# Editing a nanobody against a GlnB-like protein

The target was nitrogen fixation nifHD region GlnB-like protein 2 from Methanobacterium ivanovii.

Target sequence: MKEIIAIIRPNKINRTKEVLDALGFSSMTANAVFGRGRQKAIVGEVTFAIQNKDLREEEGSMRYIPKRMISLVVPDEDASLVVESIMKVNKTGQIGDGKIFVCPIEDAVRVRTKESGEDAIL

Starting nanobody: EVQLVESGGRLVRTGGSLRLSCAASGSTISTYIVGWFRQAPGKEREVVALIYGGDGSTWHADFVKGRFTISRDNAKNTVYLQMNSLKPEDTAVYYCAAFDIDGGKTYWGQGTQVTVSS

Structure prediction before any mutation:
């Protein structure tokens, strides 16, 4: 099993959910989060590199950018479908397109039934 | 704005082959995510294969892997599903869907019936 965690633009969250739902992945968690991604990376990275002895958080270029995080757990055979589909929906070629983390999941347990493994995520 | 018309569904024997076509009109779909889906009576619709816009990369469900192949002809604005080694469990209505990533719309065809006899 894999957990797919995508941190993406707020204006792309609904479209991403629609595509994944059409593909059969309707069980997902979505949260508002704030990222310090590459949309401010040049100023943030320059600040870090210039001050590689210390970091400053008070500069305006280090402001957090609103993002959305979605999370779903899928069978291993479905991970590439989910990743590629999220990528295609969210790619603009510009800084801030987001990131996808693919995390191995050792086990899952449904609290109500004690089903485990892939049976617990279906 | 975009209309999808599936064709090619018919009755075939087990082991037979078919090619389904999804012809698009109204707009070019070469940059869309385009897929084939199927729905058997009493079952939920399931994704069969996708072709992604841009690089034309493809994905196929494990239950059709090695038997079905999705492809695209941009000059004809058409997506195909080549179906080989057909089995009775492949019997379903097959739908084409196109996902306009930039425009935010999803388009569905009306479906074409595929029936595989024993």
């Amino acid at each position: 099993m894999k957990e797919i965690i995508a941190i993406i633009r707020p204006n792309k969250i609904n479209r991403t959910k629609e595509v994944l739902d059409a593909l059969g992945f309707s069980s997902m968690t979505a949260n508002a989060v704030f990222g310090r991604g590459r949309q401010k990376a040049i100023v943030g990275e320059v600040t870090f590199a210039i001050q590689n002895k210390d970091l400053r958080e008070e500069e305006g270029s280090m402001r957090y950018i609103p993002k959305r995080m979605i999370s779903l757990v899928v069978p291993d055979e479905d991970a590439s479908l989910v990743v590629e589909s999220i990528m295609k929906v969210n790619k603009t070629g510009q800084i801030g397109d987001g990131k996808i983390f693919v995390c191995p999941i050792e086990d899952a347990v449904r609290v109500r039934t004690k089903e485990s493994g892939e049976d617990a995520i279906l | 704005e975009v209309q999808l018309v599936e064709s090619g569904g018919r009755l075939v024997r087990t082991g037979g082959s078919l090619r389904l076509s999804c012809a698009a009109s109204g707009s070019t779909i070469s940059t869309y995510i385009v897929g084939w889906f199927r729905q058997a009576p009493g079952k939920e619709r399931e994704v069969v294969a996708l072709i992604y816009g841009g690089d034309g990369s493809t994905w196929h469900a494990d239950f059709v892997k090695g038997r079905f192949t999705i492809s695209r002809d941009n000059a004809k604005n058409t997506v195909y599903l080549q179906m080989n080694s057909l089995k009775p469990e492949d019997t379903a209505v097959y739908y084409c869907a196109a996902f306009d990533i930039d425009g935010g719309k999803t388009y569905w065809g009306q479906g074409t019936q595929v029936t595989v006899s024993s």

Every structure and binding outcome here was computed, not measured.

## CDR2 and CDR3 against the target's helices

The first variant carried Y52F in CDR2 (numbering is sequential along each chain), and predicted binding was essentially unchanged. Y52 had rested against the target's helical residues E84, S85 and K88, with a hydrogen bond to S85. Lacking the hydroxyl, F52 let go of S85 but stayed against E84 and K88. Elsewhere, binder I33 left target K88 and binder D62 met target E77. The hydrogen bond appeared dispensable, and the starting design remained the incumbent, the best design so far.

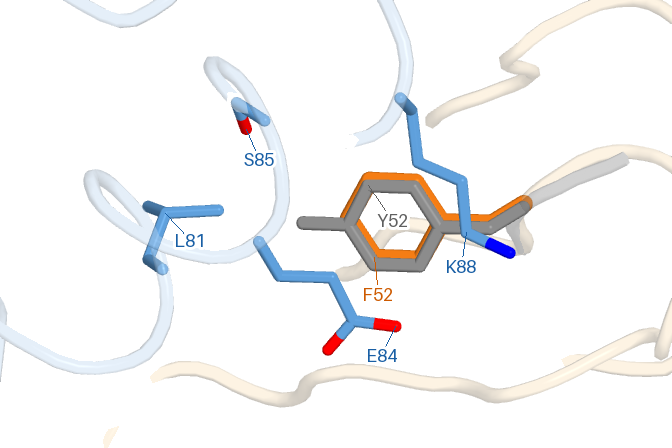
Y52F is shown with the old side chain in gray, the new one in orange, and target L81, E84, S85 and K88 in blue. Dashes in these pictures mark polar contacts in a single prediction; the text counts only contacts that most of the models share.

The next variant combined Y52F with V34L in CDR1 and I101T and K105R in CDR3, and it ranked about level with the incumbent. Position 34 had no steady contact before or after, and F52 kept the tyrosine's packing without its hydrogen bond. T101 touched target K88 as well as V89. R105 preserved a backbone hydrogen bond to target R15, a bond that needs no particular side chain. Binder D102 gained a salt bridge with target K12, and binder G104 a backbone hydrogen bond to target R15, without net benefit. The variant was set aside.

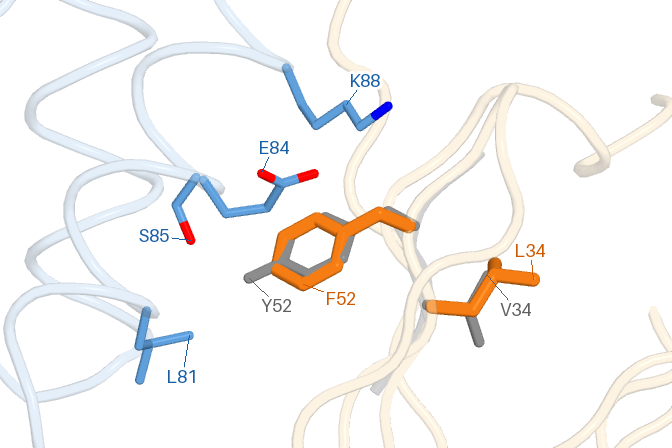
Y52F and V34L are shown with target L81, E84, S85 and K88.

With Y52A and G53E in CDR2 and D100Q and I101W in CDR3, predicted affinity decreased sharply. The nanobody could no longer be placed reliably, so only the old contacts offered clues. The edits stripped the ring from target E84, S85 and K88, put a charged side chain where glycine had grazed K88, and added bulk at target V89. They also replaced D100, which had made a backbone hydrogen bond to target R15. No single edit could be blamed.

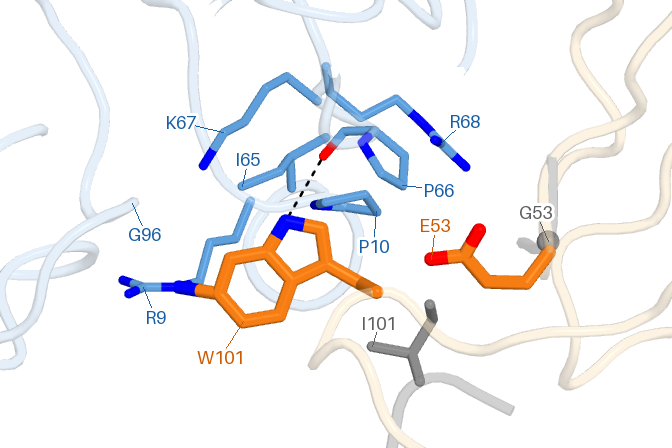
I101W and G53E are shown with target R9, P10, I65, P66, K67, R68 and G96, the old binder overlaid on the new pose.

A variant with D55Q, S57D and W59H in CDR2 and F99W in CDR3 ranked far worse, and its binding geometry was uncertain. In the incumbent, D55 had formed a salt bridge with target K88 and S57 a hydrogen bond to target E84. W59 had covered target L81, and F99 had lain on target V19 and A22. An aspartate at 57 might have repelled E84, and the resized rings might have fitted poorly, but these effects could not be separated.

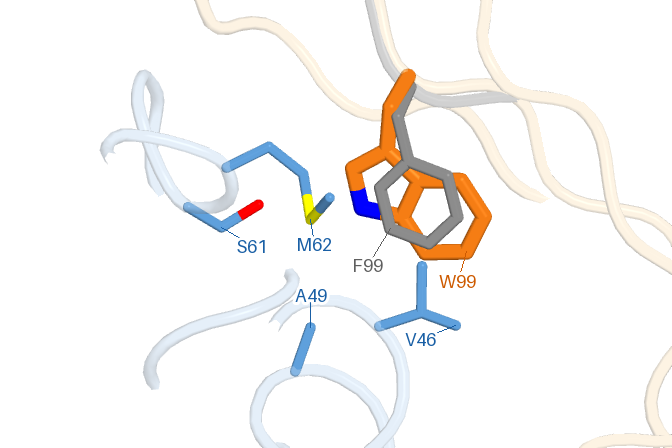
F99W is shown with target V46, A49, S61 and M62, the old binder superimposed on the new pose.

I101T alone, in CDR3, improved predicted binding. Isoleucine had contacted target V89, whereas threonine reached both K88 and V89, and binder G104 gained a backbone hydrogen bond to target R15. Threonine is branched like isoleucine but smaller and more polar, which may have suited a spot beside a lysine. The same contacts had appeared without benefit in the earlier combination, so the accompanying edits may have offset the gain there. This variant became the incumbent.

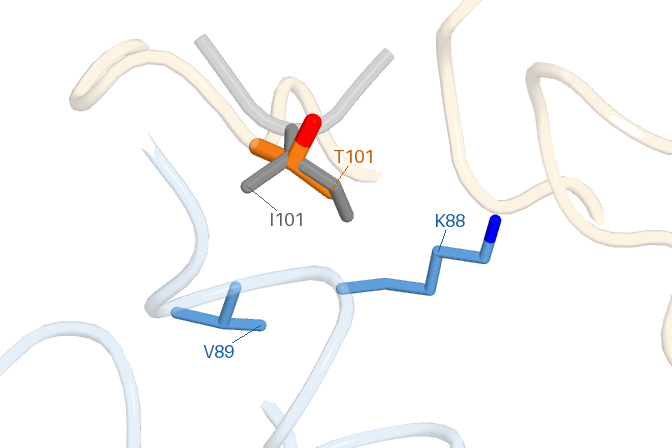
I101T is shown beside target K88 and V89.

## The hydrophobic patch around target L23 and L81

L50Y, in CDR2, greatly reduced predicted binding. Leucine had nestled against target L23 and L81, while the tyrosine variant had no dependable placement. A long, rigid ring with a polar tip was probably too much for this nonpolar site, and the edit was dropped.

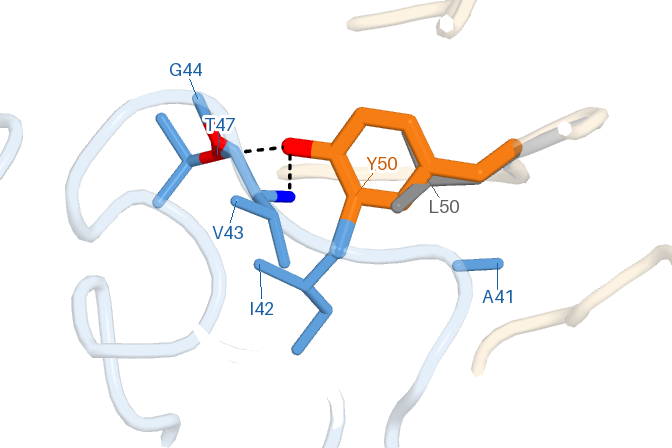
L50Y is shown with target A41, I42, V43, G44 and T47, the old binder overlaid on the new pose.

L50V and Y52F in CDR2, together with D102E and G103T in CDR3, gave a variant far superior by the score. V50 kept target L81 but gave up L23. F52 lost the hydrogen bond to target S85 and added L81 to its packing along the helix. Where D102 had only brushed target K12, E102 made a backbone hydrogen bond to target R15, while those from binder D100 and G104 disappeared. Position 103 went from no steady contact to grazing R15.

The changes spread further. Binder I33 met target S85, binder W59 hydrogen-bonded to the backbone of target E77, and binder F99 gained target L23 as binder V47 lost it. A smaller residue at 50 may have let its neighbours settle, though this variant alone could not assign credit. All four edits were carried forward.

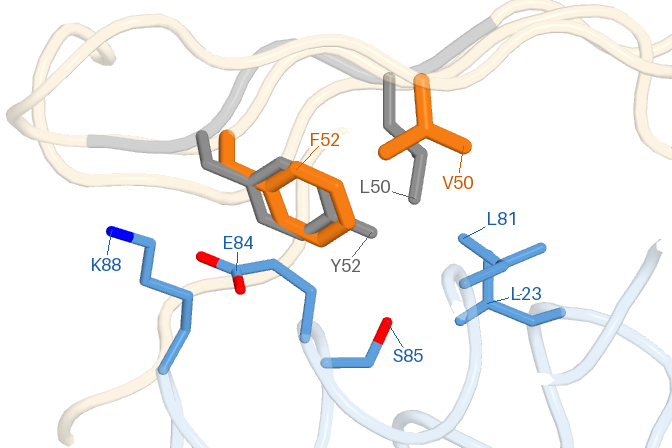
Y52F and L50V are shown with target L23, L81, E84, S85 and K88.

F99V, in CDR3, left predicted affinity about the same. Phenylalanine had spanned target V19, A22 and L23, but valine reached only V19. Binder F37 and T106 picked up target A22, and binder E102 formed a salt bridge with target R15, perhaps compensating for the missing ring. The incumbent kept F99.

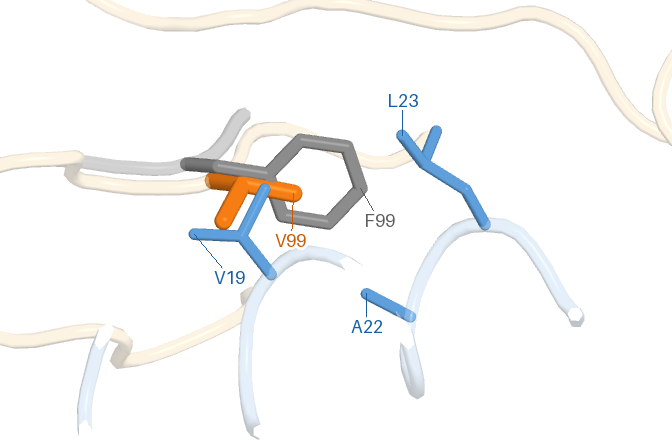
F99V is shown against target V19, A22 and L23.

V50L restored the original CDR2 residue, and the variant ranked far worse. Valine's contact with target L81 gave way to a complex too uncertain to interpret. This reversal isolated position 50 and showed that valine mattered in the incumbent. Leucine had been accommodated in earlier designs, so its extra carbon was presumably a poor match for the rearranged interface in particular.

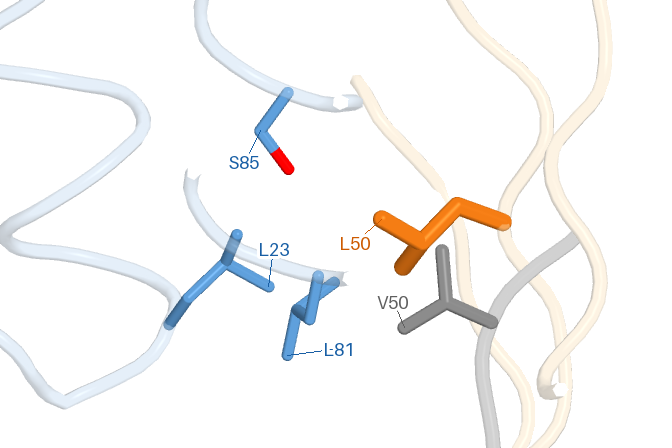
V50L is shown with target L23, L81 and S85.

Predicted affinity was much lower with F52R, also in CDR2. The phenyl ring had lain across target L81, E84, S85 and K88, and no trustworthy arrangement emerged with arginine. Although arginine could in principle pair with E84, it would also bring positive charge near K88 and remove a nonpolar face from L81. Either might have caused the loss.

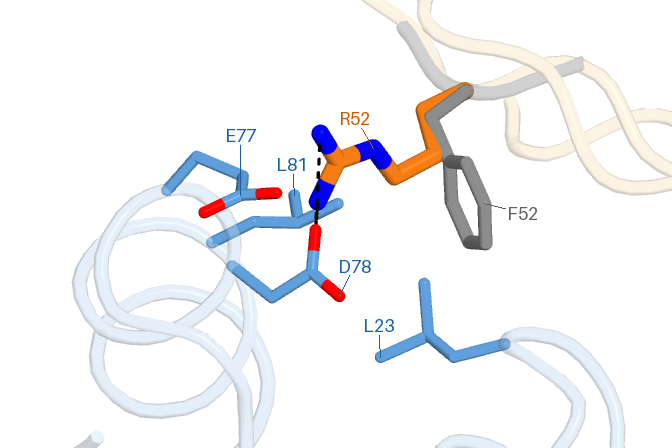
F52R is shown with target L23, E77, D78 and L81, the old binder superimposed on the new pose.

I33S in CDR1, joined by V50M, S57H and W59A in CDR2, was far inferior by the score. The model did not settle on a credible complex. I33 had leaned on target S85 and K88, and W59 had engaged target L81 and the E77 backbone, so shrinking them removed much packing surface. Meanwhile, larger side chains replaced V50 at target L81 and S57, which had skimmed target E84. Gaps, crowding or both could have been responsible, and the incumbent stood.

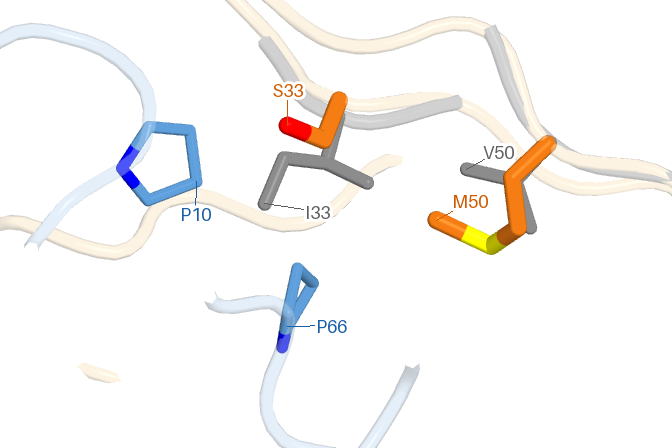
I33S and V50M are shown with target P10 and P66, the old binder overlaid on the new pose.

With F99I in CDR3, predicted affinity increased slightly. Isoleucine covered target V19, A22 and L23, as phenylalanine had, and binder T106 gained contact with A22. Taken with the valine variant, this suggested that the site needed a nonpolar side chain but not an aromatic one, with isoleucine offering reach that valine lacked. F99I joined the incumbent.

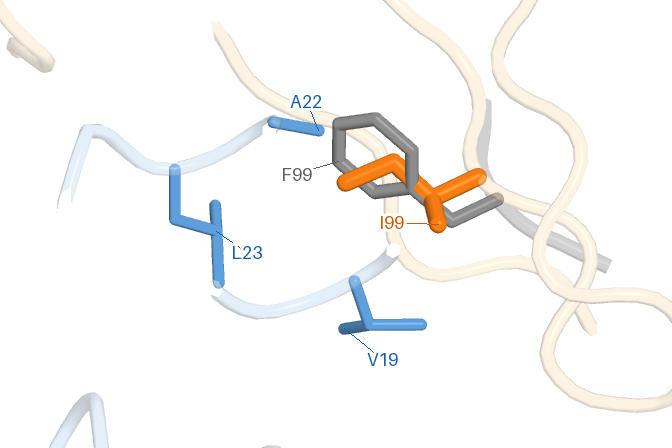
F99I is shown against target V19, A22 and L23.

## Along the target helix from L81 to V89

After D55E in CDR2, predicted binding was effectively unchanged. Aspartate had formed a salt bridge with target K88 while sitting near the like charge of target E84. The longer glutamate held no steady contact, so the loss of an attraction and a repulsion may have balanced out. Binder F52 and T101 also lost target K88, while binder S57 hydrogen-bonded to target E84 and binder E102 formed a salt bridge with target R15. D55 was retained.

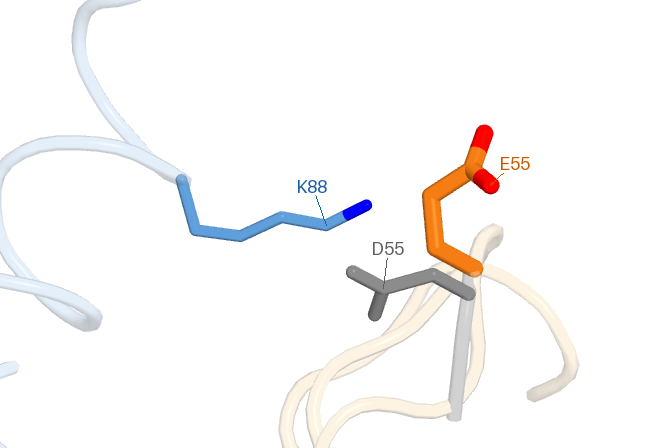
D55E is shown near target K88.

V50L was tried again in CDR2, now alongside I99, and predicted binding was greatly reduced. This time the contacts could be read: leucine touched target L23 as well as the L81 that valine had reached. However, binder F52 came off target L81 and binder I33 off target S85, as though the larger residue propped its neighbours away. New hydrogen bonds from binder S57 to target E84 and binder W59 to target S80 did not rescue the variant, nor did the parting of binder D55 from E84. Added contacts were thus no guarantee of a better fit, and V50 stayed.

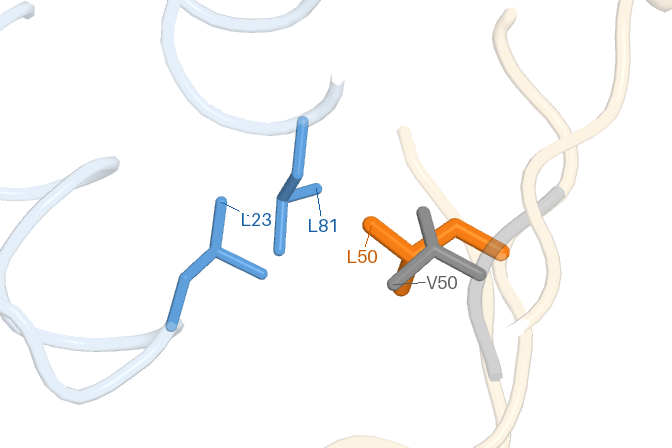
V50L is shown beside target L23 and L81.

The CDR2 reversal F52Y ranked about the same as the incumbent. Tyrosine stayed against target E84, S85 and K88, exchanged packing on L81 for a hydrogen bond to its backbone, and also bonded to S85. Binder W59 gained a hydrogen bond to target S80, while binder T101 lost target K88. The hydroxyl's bonds may only have repaid the cost of removing it from water, consistent with the neutral Y52F result at the outset. F52 was kept.

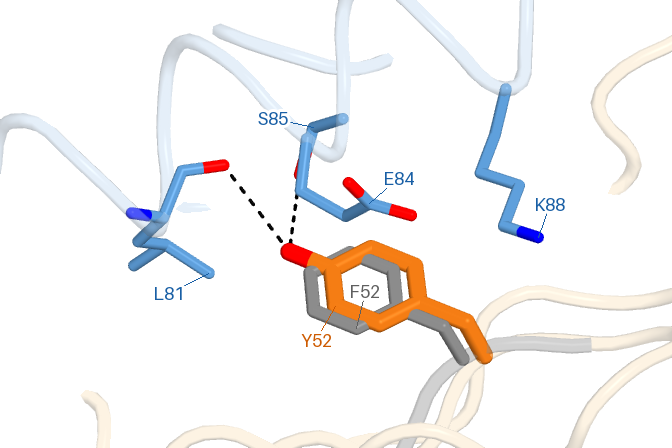
F52Y is shown with target L81, E84, S85 and K88.

T101Y, in CDR3, made no appreciable difference to predicted affinity. Tyrosine contacted target K88 and V89, as threonine had, while binder I33 lost target S85. The position apparently had room for a ring without profiting from it, and the edit was not adopted.

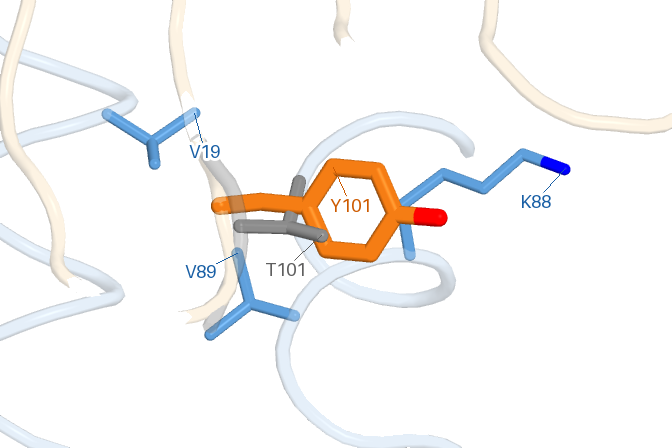
T101Y is shown with target V19, K88 and V89.

## The whole interface

The best design carried L50V, Y52F, F99I, I101T, D102E and G103T. It ranked far better than the start, and its interface was predicted with moderate confidence.

Final sequence: EVQLVESGGRLVRTGGSLRLSCAASGSTISTYIVGWFRQAPGKEREVVAVIFGGDGSTWHADFVKGRFTISRDNAKNTVYLQMNSLKPEDTAVYYCAAIDTETGKTYWGQGTQVTVSS

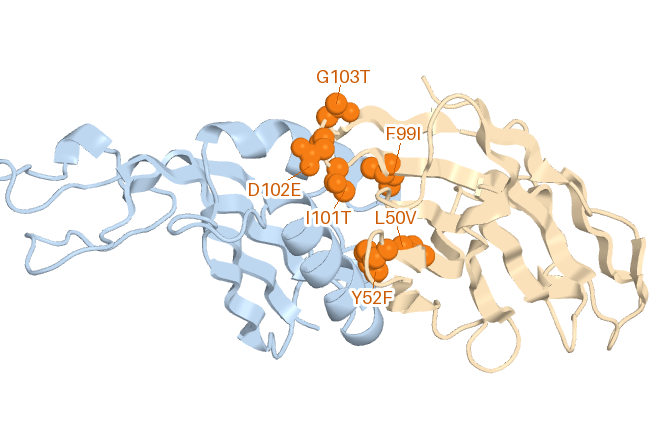
The final complex is shown with the target in pale blue, the binder in pale orange, and side chains that differ from the start as orange spheres.

The predictions favored compact nonpolar residues on the target's hydrophobic patch. Valine at binder position 50, against target L81, was the clearest preference. Isoleucine at 99, over target V19, A22 and L23, had a slight edge on phenylalanine. Along target E84, S85 and K88, position 52 did equally well with phenylalanine or tyrosine. At 101, beside target K88 and V89, threonine outranked isoleucine and tyrosine was tolerated.

Binder I33, F37 and W59 supplied further packing, and E102 a backbone hydrogen bond to target R15, though none was tested alone. The salt bridge from binder D55 to target K88 appeared expendable. The predictions disfavored tyrosine at 50, leucine there once the interface had rearranged, and arginine at 52, along with combinations that removed the ring at 52 or replaced W59. Overall, they favored side chains of the fitting size over additional hydrogen bonds or salt bridges.